# Side-chain replacements in a nanobody against Beggiatoa small protein A

The target was small protein A (TmRNA-binding) from Beggiatoa, or possibly one domain of it. The site consisted mainly of strand residues, many of them hydrophobic, together with charged side chains and a few loop positions.

Target sequence: MIRHFFLTLVFMFGLTACGGSPINQANYDKIADDMPYSEVVKILGEPTRKDSSGINVGGFGLSGTEAEWEVEGIKINVVFVNDKVKIKNFKKQ

The starting binder was a 123-residue nanobody (VHH): QVQLQESGGGLVQAGGSLRLSCTASGRTLNNYYMGWFRQAPGKDREFVAYIFWSRGSTDNAGSVKGRFTISRDNAKNTVYLQMNSLKPEDTAVYYCAAQRLLPGDISGGPVYWGQGTQVTVSS

The two are predicted to dock like this:
């Protein structure tokens, strides 16, 4: 009587989705004028780079933040003044 | 270079209304903040209102909230300040100002000023 012992390989499947990066055109289009930074982060995730001292509109007593999200072939740049979106750019290579 | 020309100042009785205009020339106004400041005799220049040209979002100083409205006409490169329920304390020289929002420039772009227009509110 031959007993075959099958070694069951259990893959610990990570929670990483196979659906790709949130840094894409569809999510870029969801970024609205005057959207708060926290809402942009909910859409795109944490930025690749953030510079909270890079923006000066001092004649109006305003300052701001420039943030960038980058993945292979896509770059999203958003400029915030007083926590609100003022400029957004999408670049695809 | 941006050149700013104000108009619409004058004498008005308390409770009255006046509309100031500021026409910009020399460049397109993409990503400019434009707005109004005022200076009463013996006082520092103070912020009144601004508009972010590209998207039309606005803000007003607390002292004029509900009485003054800033708006724009894209075709005319003109910013308006509609002033309602005017009070004697609104008496000042009103200056138009513009400054470009420059991504990545920590020093900021230059501030452009008009020459000012007098508003006098009689009691």
């Amino acid at each position: 009587m031959i007993r075959h012992f099958f070694l069951t390989l259990v893959f610990m499947f990570g929670l990483t989705a196979c659906g790709g990066s949130p840094i894409n055109q569809a999510n870029y289009d969801k970024i609205a004028d005057d959207m708060p930074y926290s809402e942009v982060v909910k859409i795109l995730g944490e930025p690749t780079r953030k510079d909270s001292s890079g923006i000066n509109v001092g004649g109006f007593g305003l300052s701001g933040t420039e943030a960038e999200w980058e993945v292979e072939g896509i770059k999203i740049n958003v400029v915030f003044v007083n926590d609100k979106v003022k400029i957004k750019n999408f670049k695809k290579q | 270079q941006v050149q700013l020309q104000e108009s619409g100042g004058g004498l008005v009785q308390a409770g009255g209304s006046l509309r100031l205009s500021c026409t910009a020339s020399g460049r397109t106004l993409n990503n400019y903040y434009m707005g109004w400041f005022r200076q009463a005799p013996g006082k520092d220049r103070e912020f009144v209102a601004y508009i972010f040209w590209s998207r039309g979002s606005t803000d007003n100083a607390g002292s004029v909230k509900g009485r003054f409205t800033i708006s724009r006409d894209n075709a005319k490169n003109t910013v308006y300040l509609q002033m309602n329920s005017l009070k004697p304390e609104d008496t000042a020289v009103y200056y138009c100002a513009a400054q470009r929002l420059l991504p990545g420039d920590i020093s900021g772009g230059p501030v452009y000023w008009g020459q000012g227009t007098q508003v006098t509110v009689s009691s």

All structures and binding outcomes were computed, and none was tested experimentally. Numbering runs sequentially along each chain and follows no antibody scheme. Each variant was made from, and compared with, the best design so far, termed the parent.

1. Tyr50 to Phe and Arg55 to Asn altered the binder's CDR2. Tyr50 had rested against target Phe60 and Leu62, while Arg55 formed a salt bridge with target Asp33. Together, the replacements yielded a tighter predicted binder, which became the parent. Phe50 kept both hydrophobic contacts, suggesting that the hydroxyl was dispensable. Asn55 stayed against target Asp33 and exchanged the salt bridge for a hydrogen bond to target Asp34. Either replacement could have supplied the gain.

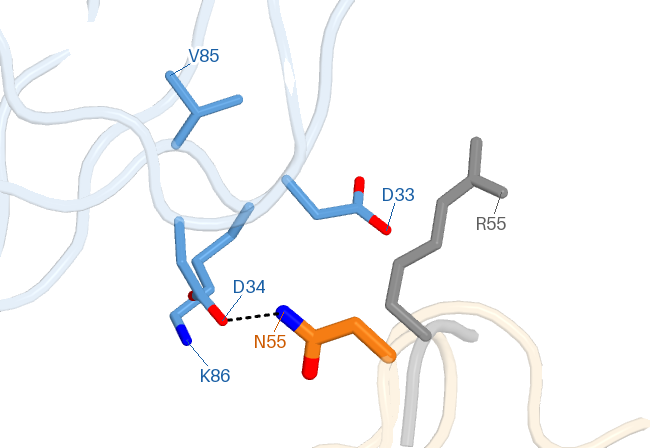
Arg55 to Asn, with the old side chain in gray, the new one in orange, and target Asp33, Asp34, Val85 and Lys86 in blue. Dashes in these pictures mark polar contacts in a single prediction; only those that persist from model to model count as bonds in the text.

2. Tyr33 to Ile in CDR1 was paired with Pro103 to Ser in CDR3. Tyr33 had contacted target Val57, Phe60 and Leu62, and Pro103 target Val79 and Ile87. Predicted binding was much lower, and the parent was kept. The variant could not be placed reliably on the target. Losing a broad aromatic surface, a rigid loop residue or both may have been responsible.

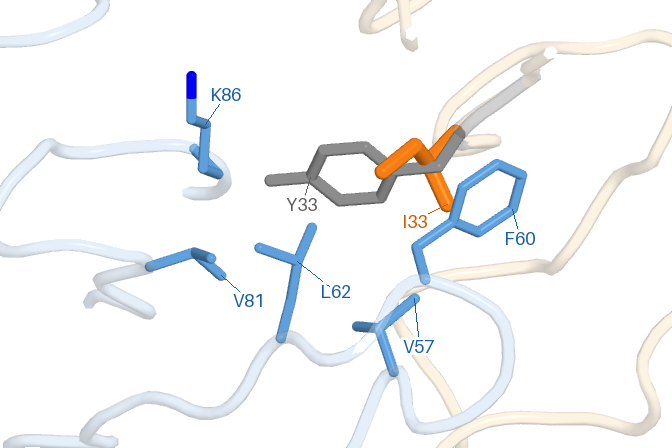
Tyr33 to Ile, overlaid on the parent's pose beside target Val57, Phe60 and Leu62.

3. Gln99 to Tyr and Gly108 to Gln both lay in CDR3. Gln99 had touched target Val57 and Phe60 and hydrogen-bonded to the backbone of target Gly58 and Gly59, whereas Gly108 only grazed target Asn56. In this variant, the modelled association was far stronger than in the parent, and both replacements were carried forward. The binder shifted, with Tyr99 lying against target Ile55 and Val57 and Gln108 making no persistent contact. Binder Phe37 and Phe50 gained contact with target Val57, and binder Phe47 with target Phe60, while binder Tyr33 left target Val57, Phe60 and Leu62. Better aromatic coverage of this hydrophobic patch probably outweighed the lost hydrogen bonds, although neither replacement was tested alone.

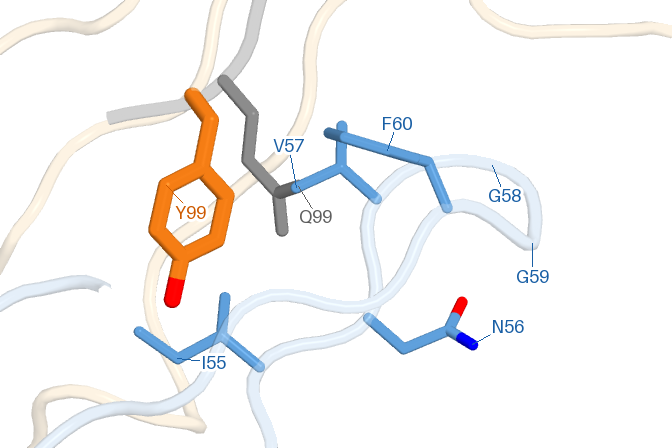
Gln99 to Tyr, with the target segment from Ile55 to Phe60.

4. Tyr33 to Gln was combined with Ile106 to Leu in CDR3. In the new parent, Tyr33 touched target Val81, and Ile106 sat against target Gly64, Thr65, Glu66 and Val79. The pair counted as a heavy loss for predicted binding and was dropped. No dependable pose emerged, so contacts could not distinguish the effect of a polar residue at position 33 from that of altered branching at 106.

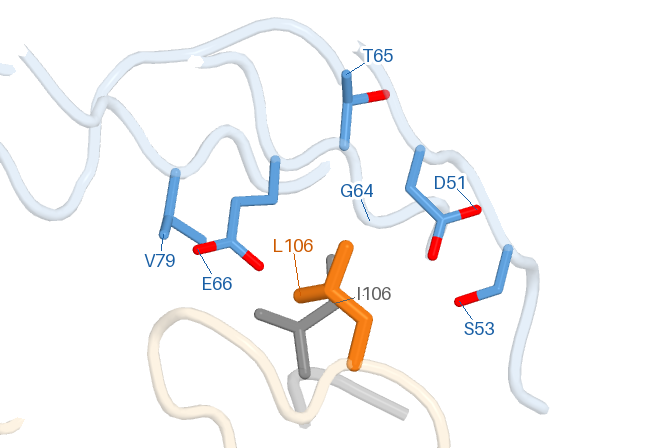
Ile106 to Leu, near target Gly64, Thr65, Glu66 and Val79.

5. Leu101 to Trp and Asp105 to Ser changed CDR3. Leu101 had nestled among target Val79, Val81, Lys86 and Ile87, while Asp105 made marginal contact with target Glu66. Computed binding was far worse than that of the parent, which was retained. The binding geometry was uncertain, but an indole ring may have been too bulky for the space that leucine filled.

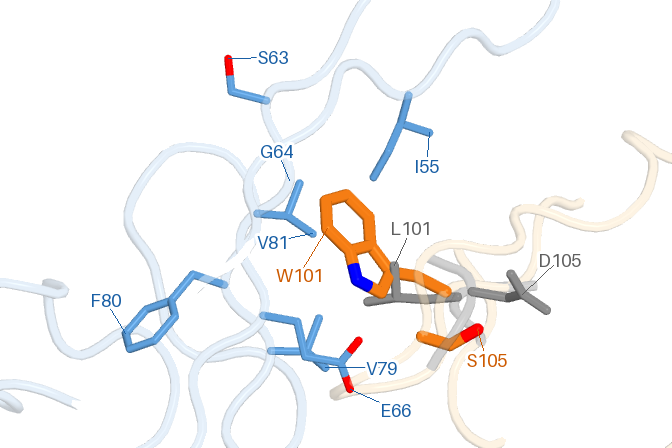
Leu101 to Trp and Asp105 to Ser, overlaid on the parent's pose with target Glu66, Val79 and Val81.

6. Phe50 to Pro accompanied Gly104 to Asp in CDR3. Phe50 had covered target Val57 and Phe60, and the Gly104 backbone hydrogen-bonded to target Glu66. With these replacements in place, predicted binding was much weaker, and the variant was set aside without a credible pose. Proline may have distorted the binder's backbone, and aspartate may have been repelled by target Glu66.

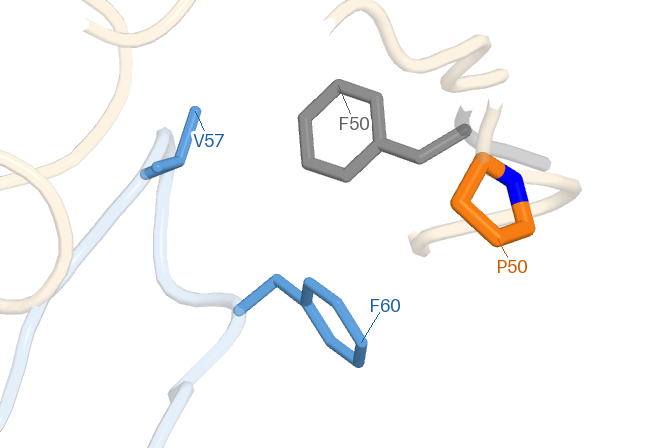
Phe50 to Pro, superimposed on the parent's pose beside target Val57 and Phe60.

7. Phe50 to Ser and Ser57 to Tyr were made in CDR2. The Phe50 ring had met target Val57 and Phe60, and Ser57 hydrogen-bonded to target Lys86. The replacements yielded a far looser predicted binder and were not kept. No trustworthy arrangement was found. Plausible costs were the loss of hydrophobic surface at position 50 and crowding of a polar contact at 57.

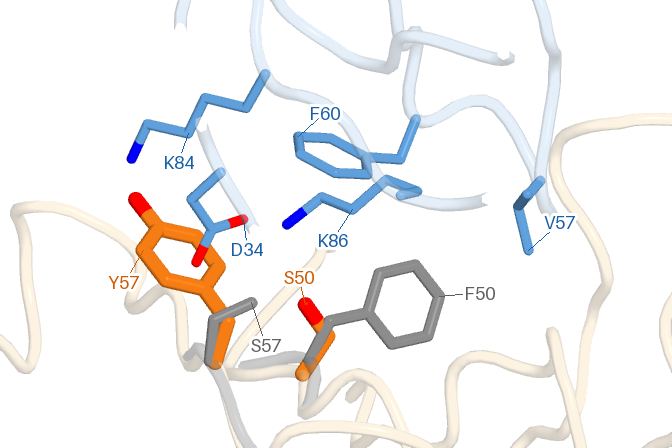
Ser57 to Tyr and Phe50 to Ser, overlaid on the parent's pose with target Asp34, Val57, Phe60 and Lys86.

8. Tyr99 to Phe removed a hydroxyl, and Ile106 to Val removed one carbon. Tyr99 had contacted target Ile55 and Val57, and Ile106 target Gly64, Thr65, Glu66 and Val79. For this pair, computed binding was much lower, and the parent stood. Phe99 kept its partners and added target Leu62, while Val106 gained target Ile55 but lost target Glu66 and Val79. The shorter reach of valine could explain the decline, though a role for the hydroxyl was not excluded.

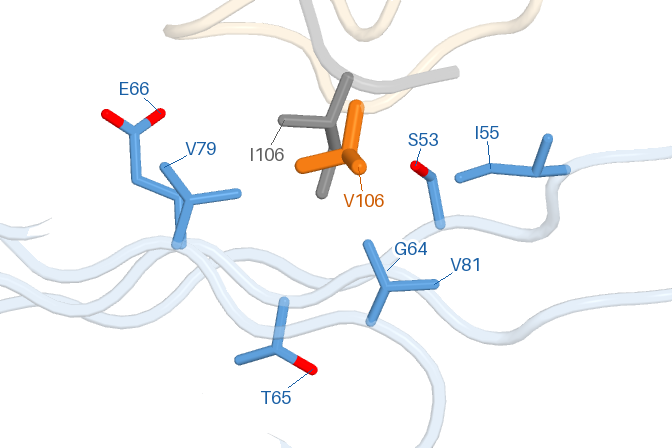
Ile106 to Val, among target Ile55, Gly64, Thr65, Glu66 and Val79.

9. Ile106 to Leu was joined by Ser107 to Glu. Ile106 had spanned target Gly64 through Glu66 and Val79, while its CDR3 neighbor Ser107 brushed target Ser53, Gly54 and Ile55. The modelled association was weaker than in the parent, and neither replacement was adopted. Leu106 lost target Glu66 and gained target Ile55, and Glu107 remained peripheral. Leucine may have fitted less well, or the added charge may have been unfavorable. The milder loss than in variant 4 hinted that Tyr33 to Gln had contributed there.

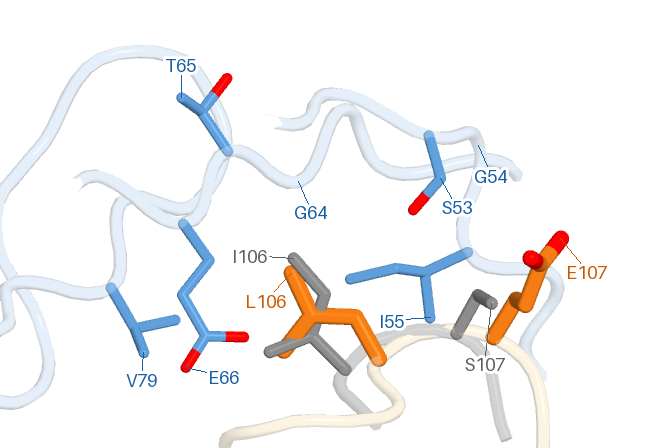
Ile106 to Leu and Ser107 to Glu, with target Ser53, Ile55, Glu66 and Val79.

10. Ile106 to Pro was next combined with Ser107 to Glu. Ile106 had lain on target Gly64 through Glu66 and Val79, with Ser107 skirting target Ser53 through Ile55. The combination amounted to a large setback for predicted binding and was discarded. Its pose was unresolved. Because it differed from variant 9 only at position 106, proline appeared less suitable than leucine there, perhaps because it constrained the backbone.

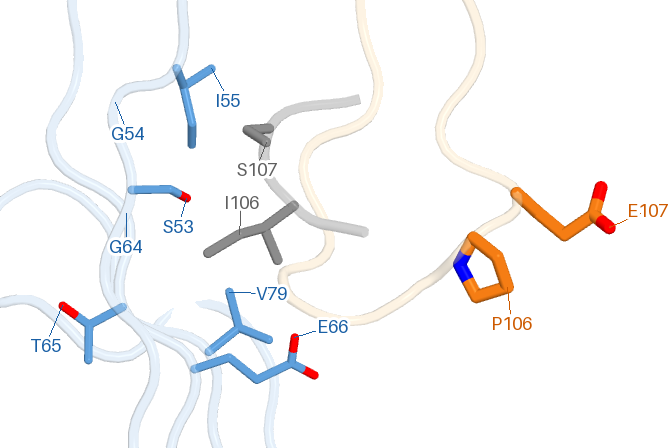
Ile106 to Pro and Ser107 to Glu, superimposed on the parent's pose near target Ser53, Gly64, Glu66 and Val79.

11. Tyr33 to Ile was paired with the reversion Asn55 to Arg. Tyr33 had touched target Val81, while Asn55 contacted target Asp33 and hydrogen-bonded to target Asp34. Expected binding was far worse than that of the parent, which remained in place. Arg55 recovered its salt bridge to target Asp33 at the expense of that hydrogen bond, and Ile33 only skimmed target Leu62. Binder Phe50 gained target Leu62, but binder Leu101 and Val111 lost target Lys86 and Val57, respectively. Both variants carrying Ile33 fared badly, suggesting a need for a ring there, although the reversion may also have mattered.

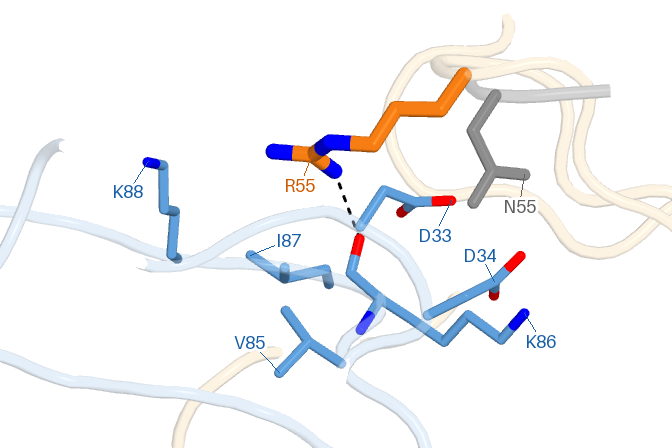
Asn55 to Arg, beside target Asp33, Asp34 and Lys86.

12. Pro103 to His and Ser107 to Met enlarged two CDR3 residues. Pro103 had leaned on target Ile87, and Ser107 lightly touched target Ser53 through Ile55. With both in place, modelled binding was much weaker, and the parent was kept. Met107 settled against target Ser53, while His103 made only glancing contacts with target Glu66, Asn77, Val79, Ile87 and Asn89. These probably did not make up for the fit and rigidity of proline.

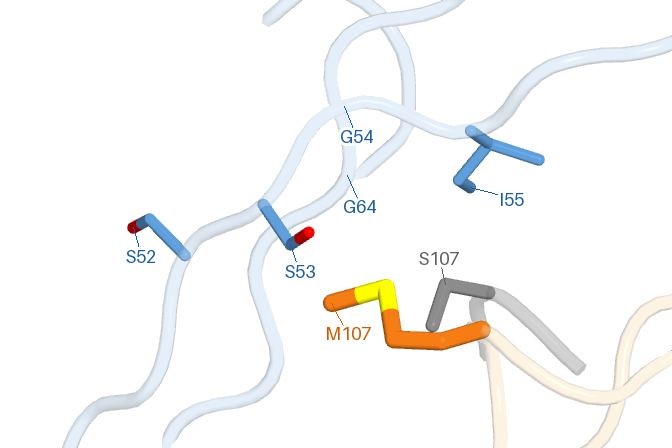
Ser107 to Met, near target Ser53, Gly54 and Ile55.

13. Phe50 to Ala and Pro103 to Gly trimmed two residues, the first adjoining target Val57 and Phe60 and the second target Ile87. They yielded a far looser predicted binder, which was rejected. Ala50 retained only target Phe60, and Gly103 made only faint contacts. Binder Tyr33 gained target Leu62, but binder Asn55, Tyr99 and Val111 drew away from target Asp33, Ile55 and Val57, respectively. Reduced packing or greater loop flexibility may have loosened the wider interface.

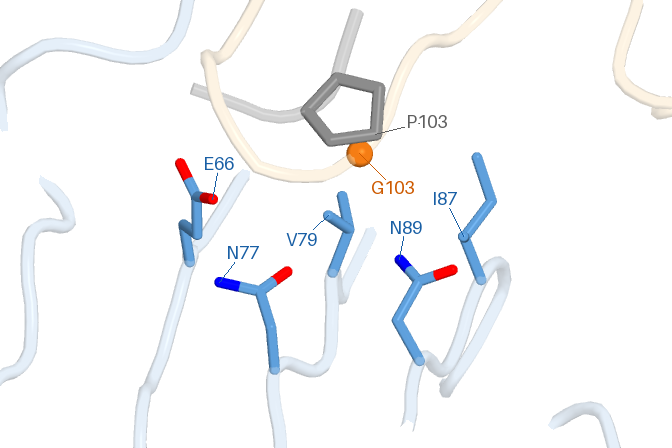
Pro103 to Gly, with target Glu66, Asn77, Val79 and Ile87.

14. Ser57 to Lys accompanied Pro103 to Gly. Ser57 had hydrogen-bonded to target Lys86, and Pro103 abutted target Ile87. Computed binding was much lower, and the parent was unchanged. No reliable complex was obtained, so repulsion from target Lys86 and a more mobile CDR3 remained conjectures.

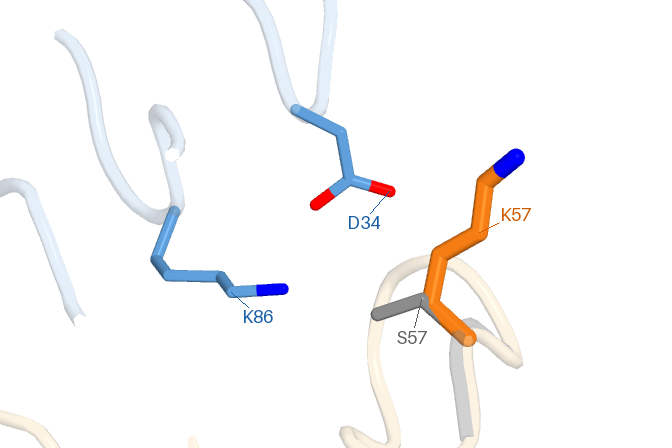
Ser57 to Lys, overlaid on the parent's pose beside target Asp34 and Lys86.

15. Asn31 to Ser in CDR1 was combined with Ser107 to Ile. Asn31 had rested on target Ile87, and Ser107 grazed target Ser53 through Ile55. In this variant, the predicted association was far weaker, and neither replacement was retained. Ser31 scarcely reached target Ile87, while Ile107 lay against target Ser53. As in variant 12, closer contact with that serine coincided with poorer coverage of target Ile87, which may have mattered more. Bulk at position 107 could also have been costly.

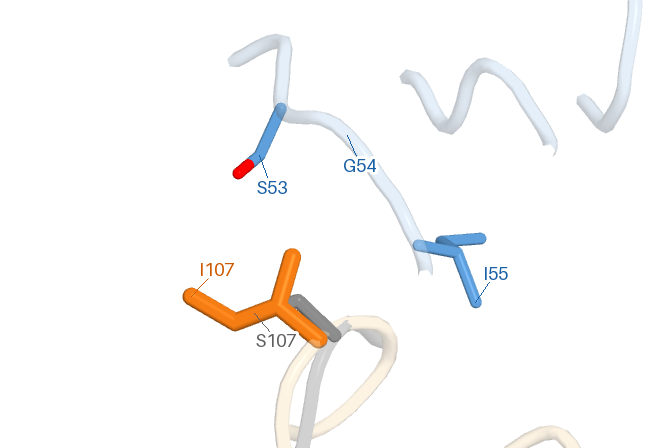
Ser107 to Ile, alongside target Ser53, Gly54 and Ile55.

16. Ile106 to Val and Val111 to His both fell in CDR3. Ile106 had contacted target Gly64 through Glu66 and Val79, and Val111 target Val57. The pair was a major loss for modelled binding and was dropped. The binder moved, leaving Val106 on target Ser53 and His111 without a stable partner. Binder Phe50 exchanged target Val57 for Leu62, and framework Trp113 lost target Gly58. Shortening one hydrophobic anchor and making another polar probably unsettled the pose.

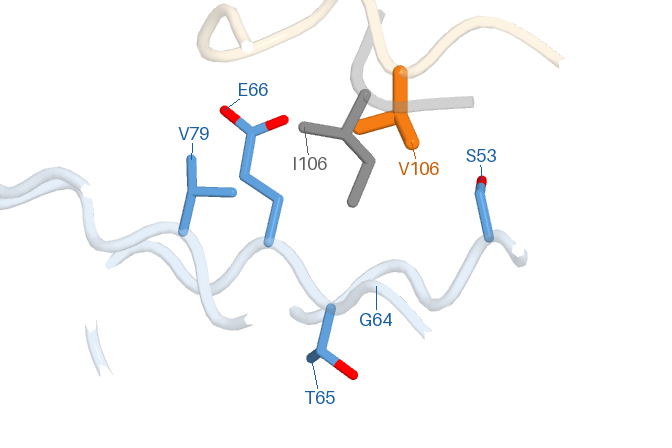
Ile106 to Val, with target Ser53, Gly64, Thr65, Glu66 and Val79.

17. Tyr33 to Phe was paired with Phe50 to Ser. Tyr33 had met target Val81, and Phe50 target Val57 and Phe60. Predicted binding was worse than that of the parent, which was retained. Phe33 kept target Val81 and added target Lys86, and binder Ser57 gained a hydrogen bond to target Asp34, but Ser50 made no lasting contact. The new contacts may have partly offset the missing ring, since the loss was smaller than in variant 7.

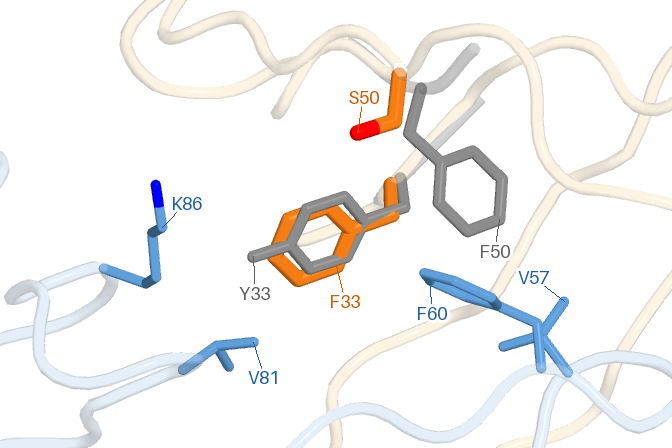
Tyr33 to Phe and Phe50 to Ser, near target Val57, Phe60, Val81 and Lys86.

The best design overall was variant 3, carrying Tyr50 to Phe, Arg55 to Asn, Gln99 to Tyr and Gly108 to Gln. It was predicted to bind far better than the starting nanobody, and its interface was modelled with confidence.

Final sequence: QVQLQESGGGLVQAGGSLRLSCTASGRTLNNYYMGWFRQAPGKDREFVAFIFWSNGSTDNAGSVKGRFTISRDNAKNTVYLQMNSLKPEDTAVYYCAAYRLLPGDISQGPVYWGQGTQVTVSS

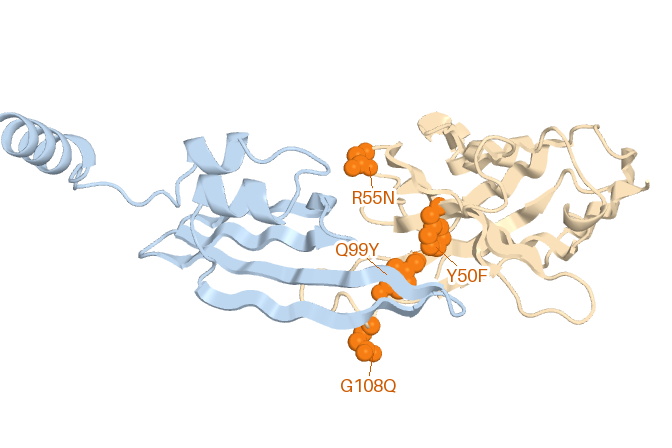
The whole final complex, with the target in pale blue, the binder in pale orange and side chains that differ from the start as orange spheres.

The predictions favored a binder that covered two hydrophobic areas of the target. Target Ile55, Val57 and Phe60 were met by binder Phe37, Phe47, Phe50, Tyr99 and Val111, a largely aromatic set. Target Val79, Val81 and Ile87 were met by Leu101, Pro103 and Ile106 of CDR3, supported by Asn31 and an aromatic ring at binder position 33. Uncharged binder residues supplied the hydrogen bonds, with Asn55, Ser57 and the Gly104 backbone engaging target Asp34, Lys86 and Glu66, respectively.

Because replacements came in pairs, preferences at single positions remained inferences. Within that limit, the predictions favored keeping rings at binder positions 33, 50 and 99, proline at 103, isoleucine at 106 and small residues at 57, 104 and 107. They argued against enlarging Leu101, shortening Asn31, making Val111 polar or placing a charge beside a like charge on the target.